Designing a nanobody against an antibiotic biosynthesis monooxygenase

The nanobody in this tutorial covers a largely hydrophobic patch on an antibiotic biosynthesis monooxygenase from Actinomycetes, where strands meet helices and proline-bearing loops. All structures and effects on binding described here are a model's predictions, plausible but unmeasured.

The target sequence is: MRVMIWYSVKPELVDQSVELLDAVYKDLEESRPDGLTYETFQLDGTASFVALIETEGDPVAAPHHRLASFQRYRAALNAICTQPPQVAYVNEVGVYRSVPA

The starting nanobody is: QVQLQESGGGLVQPGGSLRLSCAASGFTSIGLLMSWVRQAPEKGLEWVSTINLYFDRIYYKDSVKGRFTVSRDNAKNTLYLQMNSLKPEDAAQYYCARASTFDPATGYPAIALRGQGTQVTVSS

Predicted complex (target, then binder):
Amino acid sequence: MRVMIWYSVKPELVDQSVELLDAVYKDLEESRPDGLTYETFQLDGTASFVALIETEGDPVAAPHHRLASFQRYRAALNAICTQPPQVAYVNEVGVYRSVPA
Amino acid sequence: QVQLQESGGGLVQPGGSLRLSCAASGFTSIGLLMSWVRQAPEKGLEWVSTINLYFDRIYYKDSVKGRFTVSRDNAKNTLYLQMNSLKPEDAAQYYCARASTFDPATGYPAIALRGQGTQVTVSS
Repeated sequence: MRVMIWYSVKPELVDQSVELLDAVYKDLEESRPDGLTYETFQLDGTASFVALIETEGDPVAAPHHRLASFQRYRAALNAICTQPPQVAYVNEVGVYRSVPA
Repeated sequence: QVQLQESGGGLVQPGGSLRLSCAASGFTSIGLLMSWVRQAPEKGLEWVSTINLYFDRIYYKDSVKGRFTVSRDNAKNTLYLQMNSLKPEDAAQYYCARASTFDPATGYPAIALRGQGTQVTVSS
């Protein structure tokens, strides 16, 4: 299953939000949970972020939710977001990848 | 197949309390976005509350804030709605729903799946 997540933070707190995320990705590199793809993007030149998460099961049970670093990140978003964070379940309608001939 | 099951409805006097349950089964997990919606006779569906489990946030319709509380039991894959200080206006068929999206600014979920509902009746 896939979800898309998006939010914006206070412009002066962008670096703090990225530092919190860095801790999450460091913990993921250490624990290496199976069945998770978790990509986070900053919209260039903005304080806005988009994440794409794919899990084998429902994302509510995804292994990164149990990380203390993720819980700190999620708790901090409550105070630093300029708009309420949103999530949507998404479906893939197309993909293209170039491959060697 | 029924994948969400509401229970705990009944008849109460004004000012009374009820606790509704929503159990998910099979491949239907509780989901990241769960809503309570209700429908009174000859009325459309009305949004009551939404929980966003990714961001651990709960939103309520203004008319139920302070009276209704959403909670969950992850071990039982169950969502609860505690309803206190019930008013005649709260009488409705209550549904739990798994939402595909929810906009906190408008308070309107895009419902992907709901249960059969449980009836709440408030009468003097």

Numbering is sequential along each chain, with no antibody scheme. Of the binder's three binding loops, CDR1 starts near target Asp58 and Tyr89, CDR2 sets Tyr54 and Phe55 against target Ile5, and CDR3 follows the target from Pro84 to Tyr89. Each mutant is made from, and compared with, the best design so far, called the reference.

What does L33F in CDR1 do? It brings a predicted gain and becomes the reference. Phenylalanine rests on target Val87 as leucine did, but its neighbours adjust. Binder Ser29 reaches target Met1, and binder Ile30 gains target Ala61 and a backbone hydrogen bond to Asp58. Binder Leu32 gives up target Pro59, Val60 and its hydrogen bond to Tyr89. The larger side chain may help by reseating the loop.

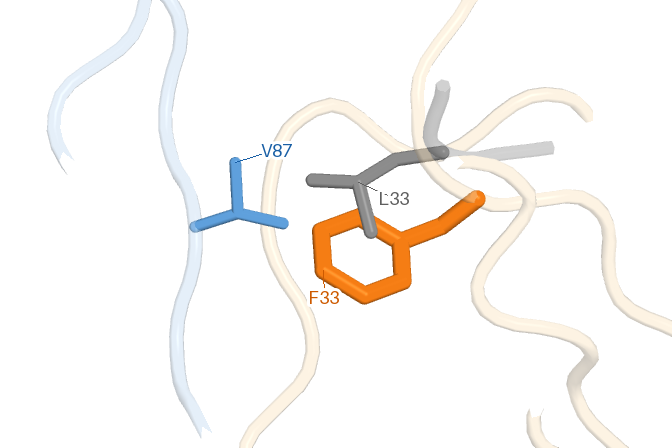
L33F beside target Val87, with the old side chain gray, the new one orange and the target blue. Each close-up shows one of several predicted models, with close polar atoms joined by dashes; some don't hold up in repeat predictions, and the text doesn't count them.

How does L53D in CDR2 fare? It is strongly disfavored by the calculation, which finds no reliable placement for the binder. Leucine only grazes target Val60, so lost packing explains little. The cost may lie in bringing a charge next to a nonpolar surface.

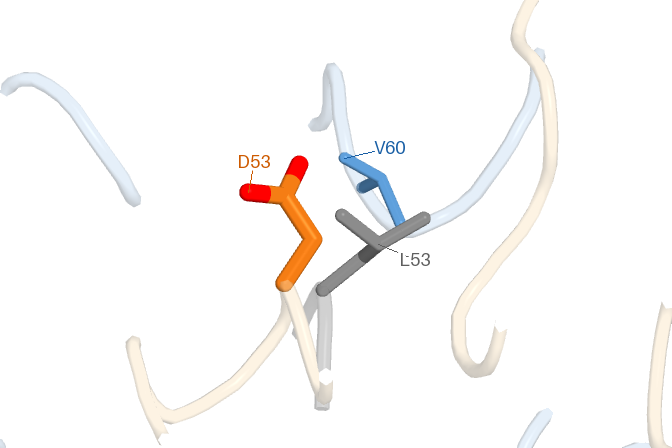
L53D beside target Val60.

What follows from T28L, F55Q and F102Y, one in each loop? The predicted loss is large, and the binder's position becomes uncertain. In the reference, binder Thr28 and Phe102 hardly meet the target, whereas Phe55 lies against target Ile5, Arg74 and Pro85. Trading that ring for a polar amide is the likeliest cause, though it is not tested alone.

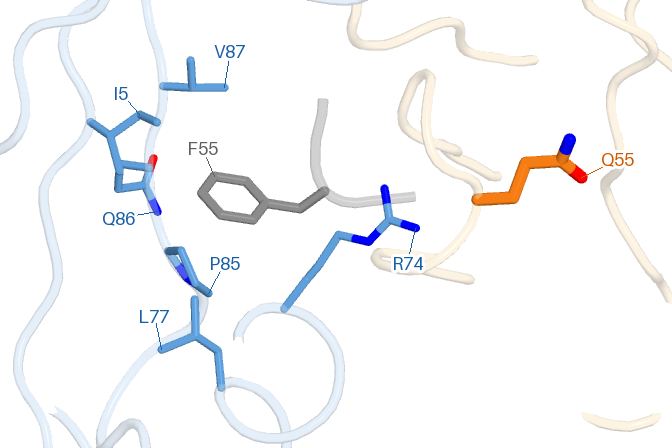
F55Q overlaid on the reference pose, near target Ile5, Arg74 and Pro85.

What about I30V, F33Y, N52S and Y54H? The modelled interaction gets much weaker, with no dependable arrangement. Binder Tyr54 normally nestles among target Ile5, Pro59, Val60, His65, Phe70 and Val87 and hydrogen-bonds to His64. A smaller, more polar histidine probably fills this site poorly. Shortening binder Ile30, which leans on target Asp58, Val60 and Ala61, could also contribute.

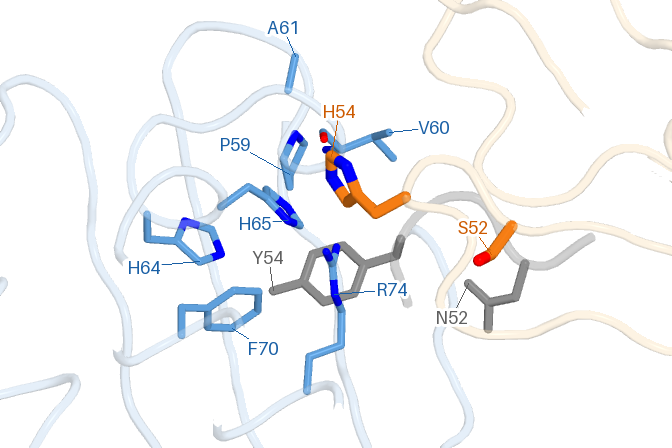
Y54H and N52S overlaid on the reference pose, near target His64, His65 and Phe70.

How do G31R, L53G, Y54F and P104R work together? They are predicted to be very harmful, leaving the complex ill defined. Phenylalanine keeps the ring of binder Tyr54 but lacks the hydroxyl for bonding to target His64. Arginine also adds bulk at binder Gly31, whose backbone bonds to target Tyr89. Either could matter, as could the other mutations.

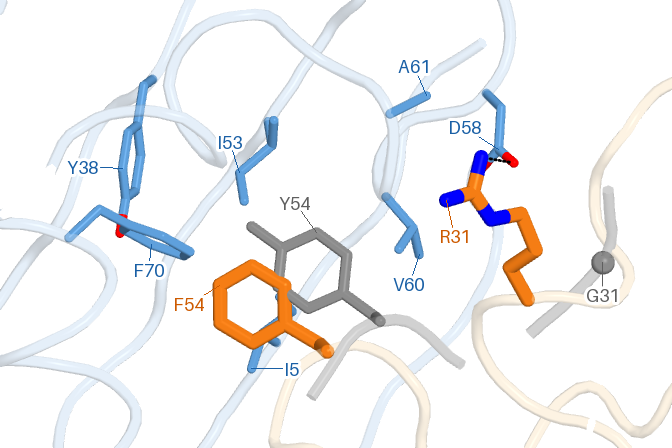
Y54F and G31R with target Ile5, Asp58, Val60 and Phe70.

What happens with L32Y, F33Y and R57N? The calculation strongly disfavors this mutant and cannot place it with confidence. Binder Leu32 and Phe33 both sit on target Val87, where bulkier, hydroxyl-bearing side chains may fit badly. Asparagine may also be too short to replace binder Arg57 against target Asn78 and Pro84.

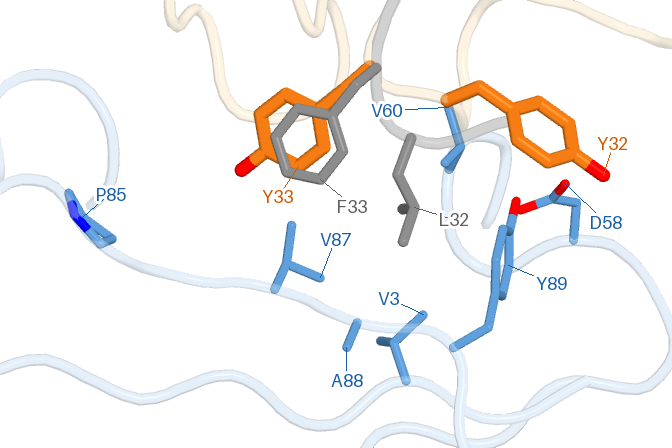
L32Y and F33Y overlaid on the reference pose, near target Val87, Ala88 and Tyr89.

And L32F alone? It gives a large predicted loss, with no trustworthy binding geometry. Binder Leu32 fits against the target strand at Val87, Ala88 and Tyr89. Since phenylalanine is also hydrophobic, the trouble is probably its size or flat shape.

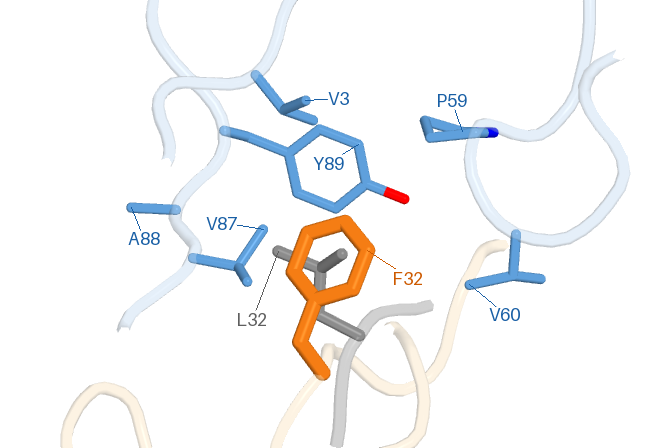
L32F beside target Val3, Val87, Ala88 and Tyr89.

Where do I30M, Y54T and Y59P lead? The modelled interaction becomes far weaker, and no clear pose emerges. Threonine is unlikely to span the hydrophobic site that binder Tyr54 occupies. Binder Tyr59 only brushes target Pro84, but a proline there could distort the nanobody's own backbone.

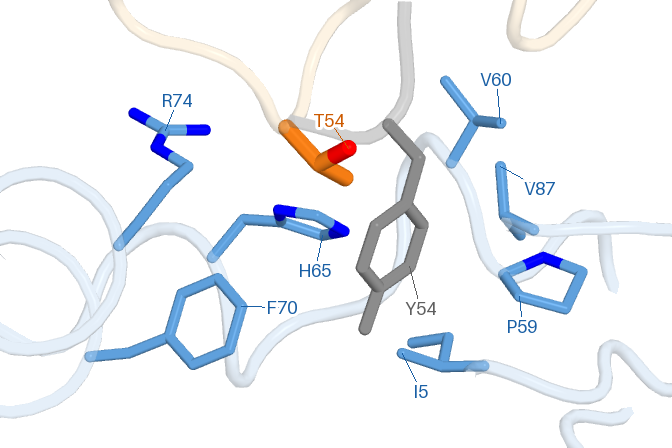
Y54T overlaid on the reference pose, near target Ile5, His65 and Phe70.

What does F55W do in CDR2? It is predicted to be very harmful, and the binder has no settled position. The space that binder Phe55 takes between target Ile5, Arg74 and Pro85 seems not to suit tryptophan's larger double ring. Being aromatic is apparently not enough.

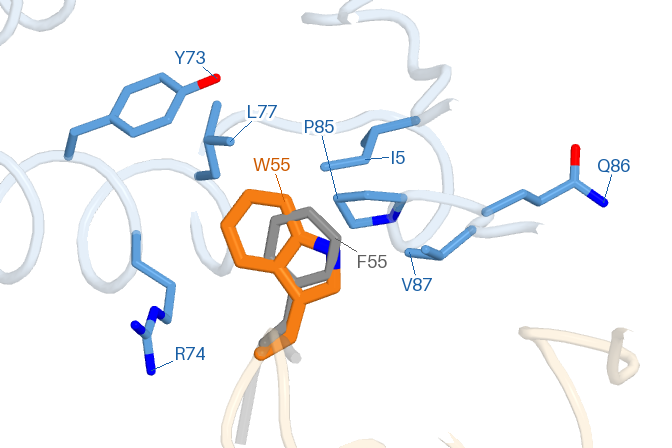
F55W among target Ile5, Arg74, Leu77 and Pro85.

How does the binder respond to I30M, L32Q and F55D? The predicted loss is large, and the model cannot say where the binder sits. Glutamine brings a polar group to where binder Leu32 meets target Val87, Ala88 and Tyr89, and aspartate puts a charge where binder Phe55 meets target Ile5 and Pro85. Burying either is probably costly, even with target Arg74 nearby.

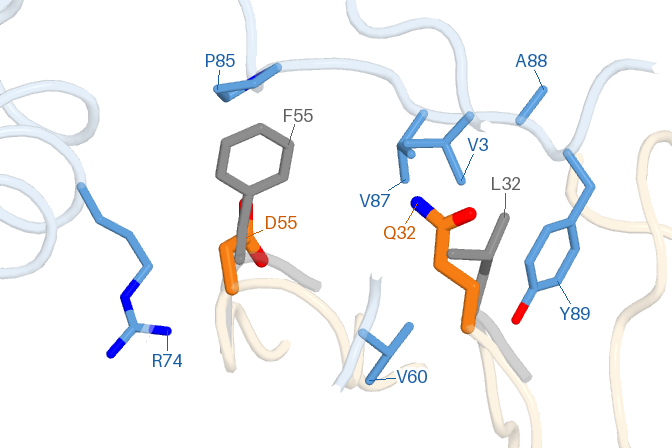
L32Q and F55D overlaid on the reference pose, near target Arg74, Pro85, Val87 and Tyr89.

What comes of F33L, R57F and P104K? The modelled interaction gets stronger, and this mutant becomes the reference. Binder Phe57 gives up arginine's hydrogen bonding to target Asn78 but lies across Arg74, Leu77, Asn78 and Pro85, plausibly covering more nonpolar surface. Binder Asn52 gains target Val87 and a hydrogen bond to the Pro85 backbone, while binder Lys104 keeps proline's contact with target Pro84. With leucine back at binder position 33, CDR1 loses some of its earlier gains, though its Leu32 picks up target Val3. No single mutation can take the credit.

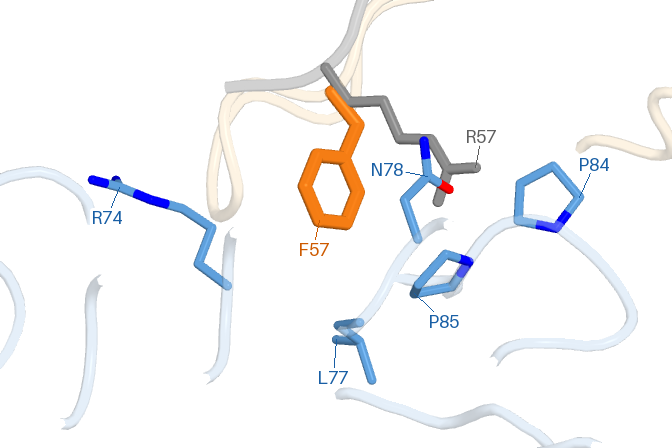
R57F beside target Arg74, Leu77, Asn78 and Pro85.

What is the effect of F57M, Y59S and A105N? The calculation strongly disfavors them. Methionine at binder position 57 keeps target Leu77, Asn78 and Pro85 but misses Arg74. Binder Tyr59, which in this reference hydrogen-bonds to target Asn78 and rests on Pro84, becomes a serine that only skims Pro84. Removing the two rings probably matters more than losing binder Ala105's faint contact with target Gln83.

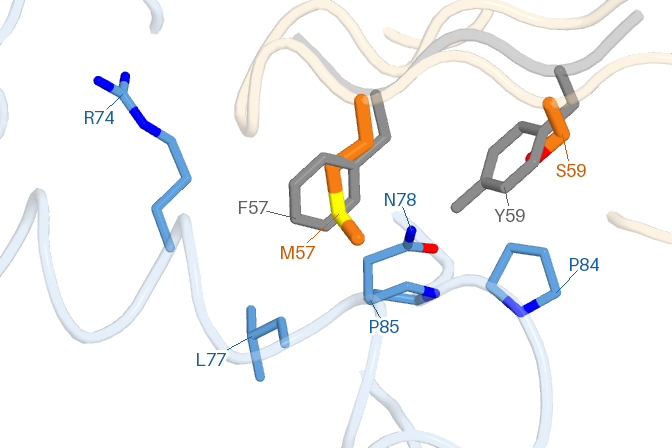
F57M and Y59S beside target Arg74, Leu77, Asn78 and Pro84.

How about I30L in CDR1? It is predicted to be harmless but no real help, so the reference keeps isoleucine. Binder Ile30 now has no lasting contact with the target, and leucine only grazes target Tyr89, so little seems to be at stake in this swap.

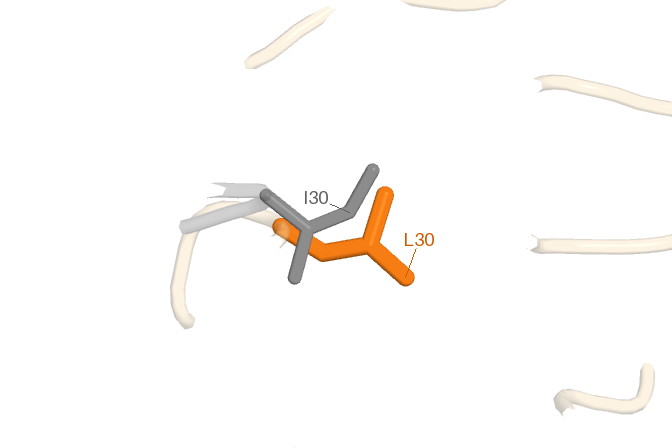
I30L, with no target residue close enough to be drawn.

What do N52D, Y59S, S100D and F102Y do? The modelled interaction gets far weaker, and the pose is no longer reliable. Binder Asn52 bonds to the backbone of target Pro85, probably as a hydrogen donor, a role that charged aspartate cannot fill. The mutant also removes binder Tyr59 from target Asn78 and alters binder Phe102, which now lies on target Pro84, so the cause may be shared.

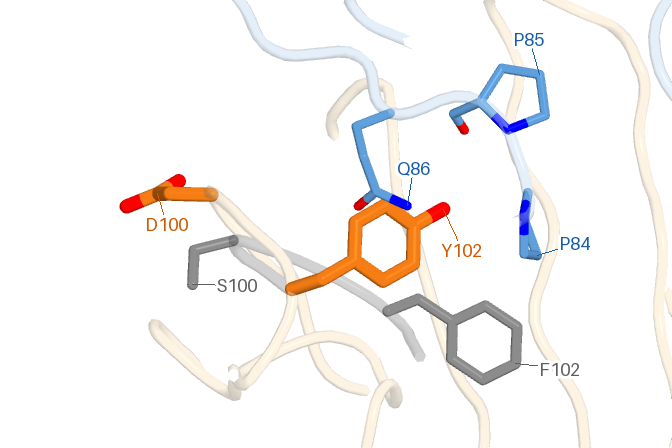
F102Y and S100D overlaid on the reference pose, near target Pro84, Pro85 and Gln86.

What results from L53I, S100A, T106S and P109V? The mutant is favored by the calculation, and all four mutations pass into the new reference. Their own contacts do not explain why: binder Ile53 and Ala100 merely brush target Val60 and Trp6, respectively, and the other two have no stable partner on the target. The benefit may be indirect, since new hydrogen bonds join binder Tyr54 to target His65, and binder Asp103 and the Lys104 backbone to target Gln83.

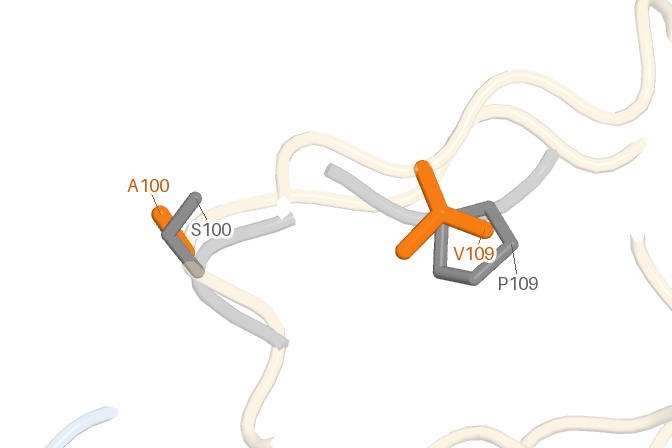
S100A and P109V, with no target residue close enough to be drawn.

How do F57Q, A99V, K104P and V109P fare? They give a large predicted loss. Glutamine makes only glancing contacts where binder Phe57 covers target Arg74, Leu77, Asn78 and Pro85. Proline at binder position 104 meets target Gln86, but the backbone bond to Gln83 is gone. Binder Tyr54 also loses its bond to target His65, and binder Phe55 leaves target Phe70, suggesting that CDR2 loosens as a whole.

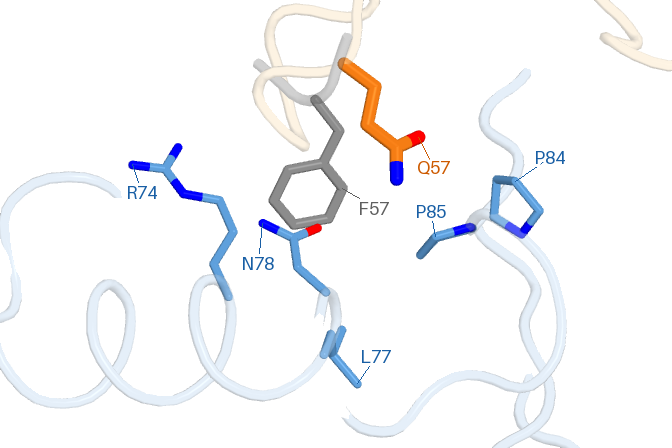
F57Q beside target Arg74, Leu77, Asn78 and Pro85.

What happens with S29D, F55Y, D56Y and Y59L? The set is predicted to be very harmful, and no convincing complex emerges. Binder Phe55 is now surrounded by target Ile5, Phe70, Tyr73, Leu77 and Pro85, where even an added hydroxyl may be unwelcome. The hydrogen bonds from binder Ser29 to target Tyr89 and from binder Tyr59 to target Asn78 are also at risk.

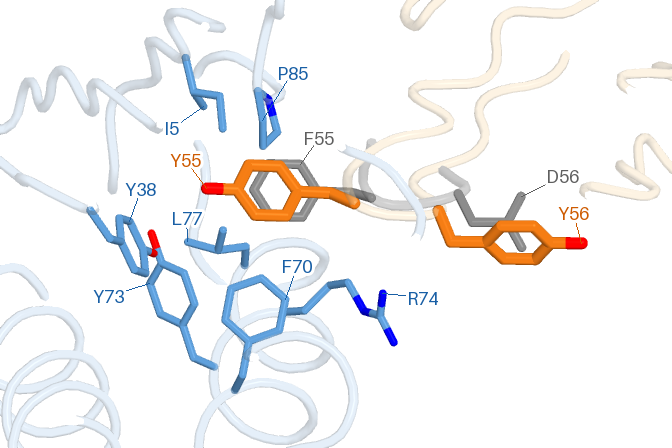
F55Y and D56Y near target Ile5, Phe70, Tyr73 and Arg74.

Where do D56G, F57A, K104L and A105R lead? The modelled interaction becomes much weaker. Alanine at binder position 57 keeps none of the ring's contacts, and binder Phe55 slips off target Tyr73. Binder Leu104 preserves both the backbone bond to target Gln83 and the contact with Pro84, and binder positions 56 and 105 are marginal to begin with. That leaves F57A as the main suspect, although glycine could also make the loop too flexible.

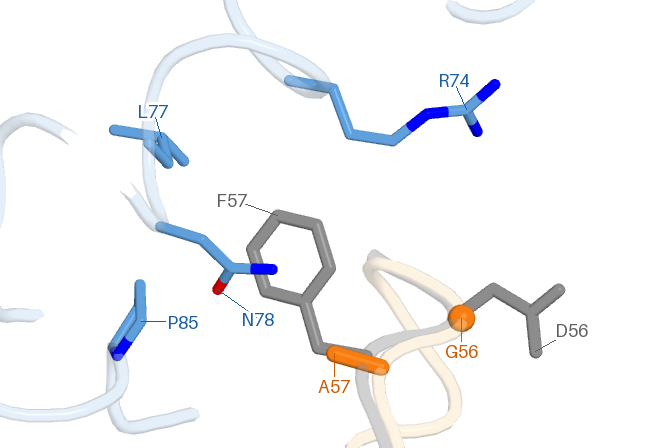
F57A and D56G beside target Arg74, Leu77, Asn78 and Pro85.

What follows from F57R, K104P, A105Q and Y108R? The calculation strongly disfavors this mutant, and the binder shifts on the target. Binder Arg57 hydrogen-bonds to target Asn78 but does not replace the ring's packing, while binder Pro104 lacks the bond to target Gln83. Binder Leu32 moves from target Val87 to Pro59 and Val60, and binder Tyr54 loses target Pro59. The result fits a preference for phenylalanine at position 57 without isolating it.

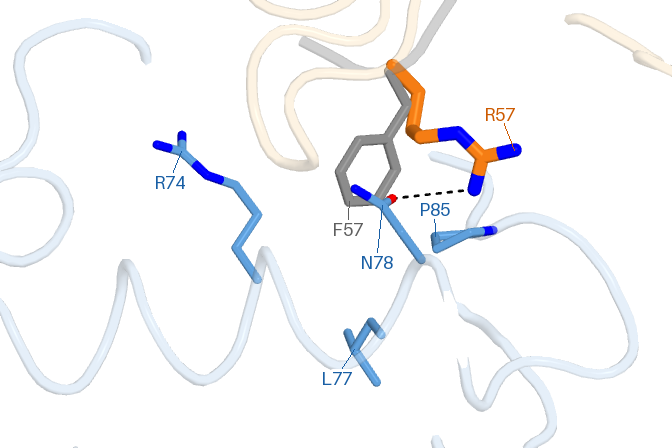
F57R beside target Arg74, Leu77, Asn78 and Pro85.

The best design overall is the last reference, which differs from the start by L53I, R57F, S100A, P104K, T106S and P109V. Its predicted gain over the starting nanobody is large, though the model is only moderately confident of the interface.

Its sequence is: QVQLQESGGGLVQPGGSLRLSCAASGFTSIGLLMSWVRQAPEKGLEWVSTINIYFDFIYYKDSVKGRFTVSRDNAKNTLYLQMNSLKPEDAAQYYCARAATFDKASGYVAIALRGQGTQVTVSS

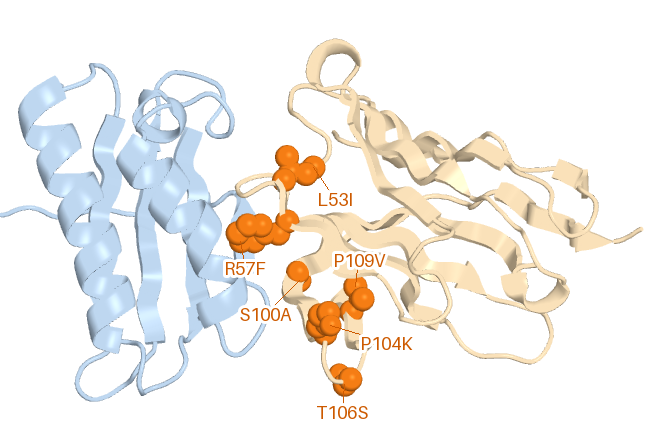
The whole final complex, with the target pale blue, the binder pale orange and the side chains that differ from the start as orange spheres.

Against this target, the predictions favor a set of aromatic side chains in CDR2. Binder Tyr54 fills the site around target Ile5, Pro59 and Phe70 while bonding to His64 and His65. Binder Phe55 fits the adjoining hydrophobic space by target Tyr73, Leu77 and Pro85. Binder Phe57 covers the target helix from Arg74 to Asn78, and binder Tyr59 bonds to target Asn78. Of these, only position 55 is tested alone, so the case for the others rests on contacts and combined mutations.

Around that core, the predictions favor leucine at binder position 32 against target Val3, Val87 and Tyr89, asparagine at binder position 52 for the target Pro85 backbone, and a CDR3 whose residues 101 to 104 hydrogen-bond to target Gln83 and Gln86. They disfavor aromatic bulk at binder position 32, a negative charge at 53, a larger or more polar side chain at 55, and mutants that replace Tyr54, Phe57 or Tyr59.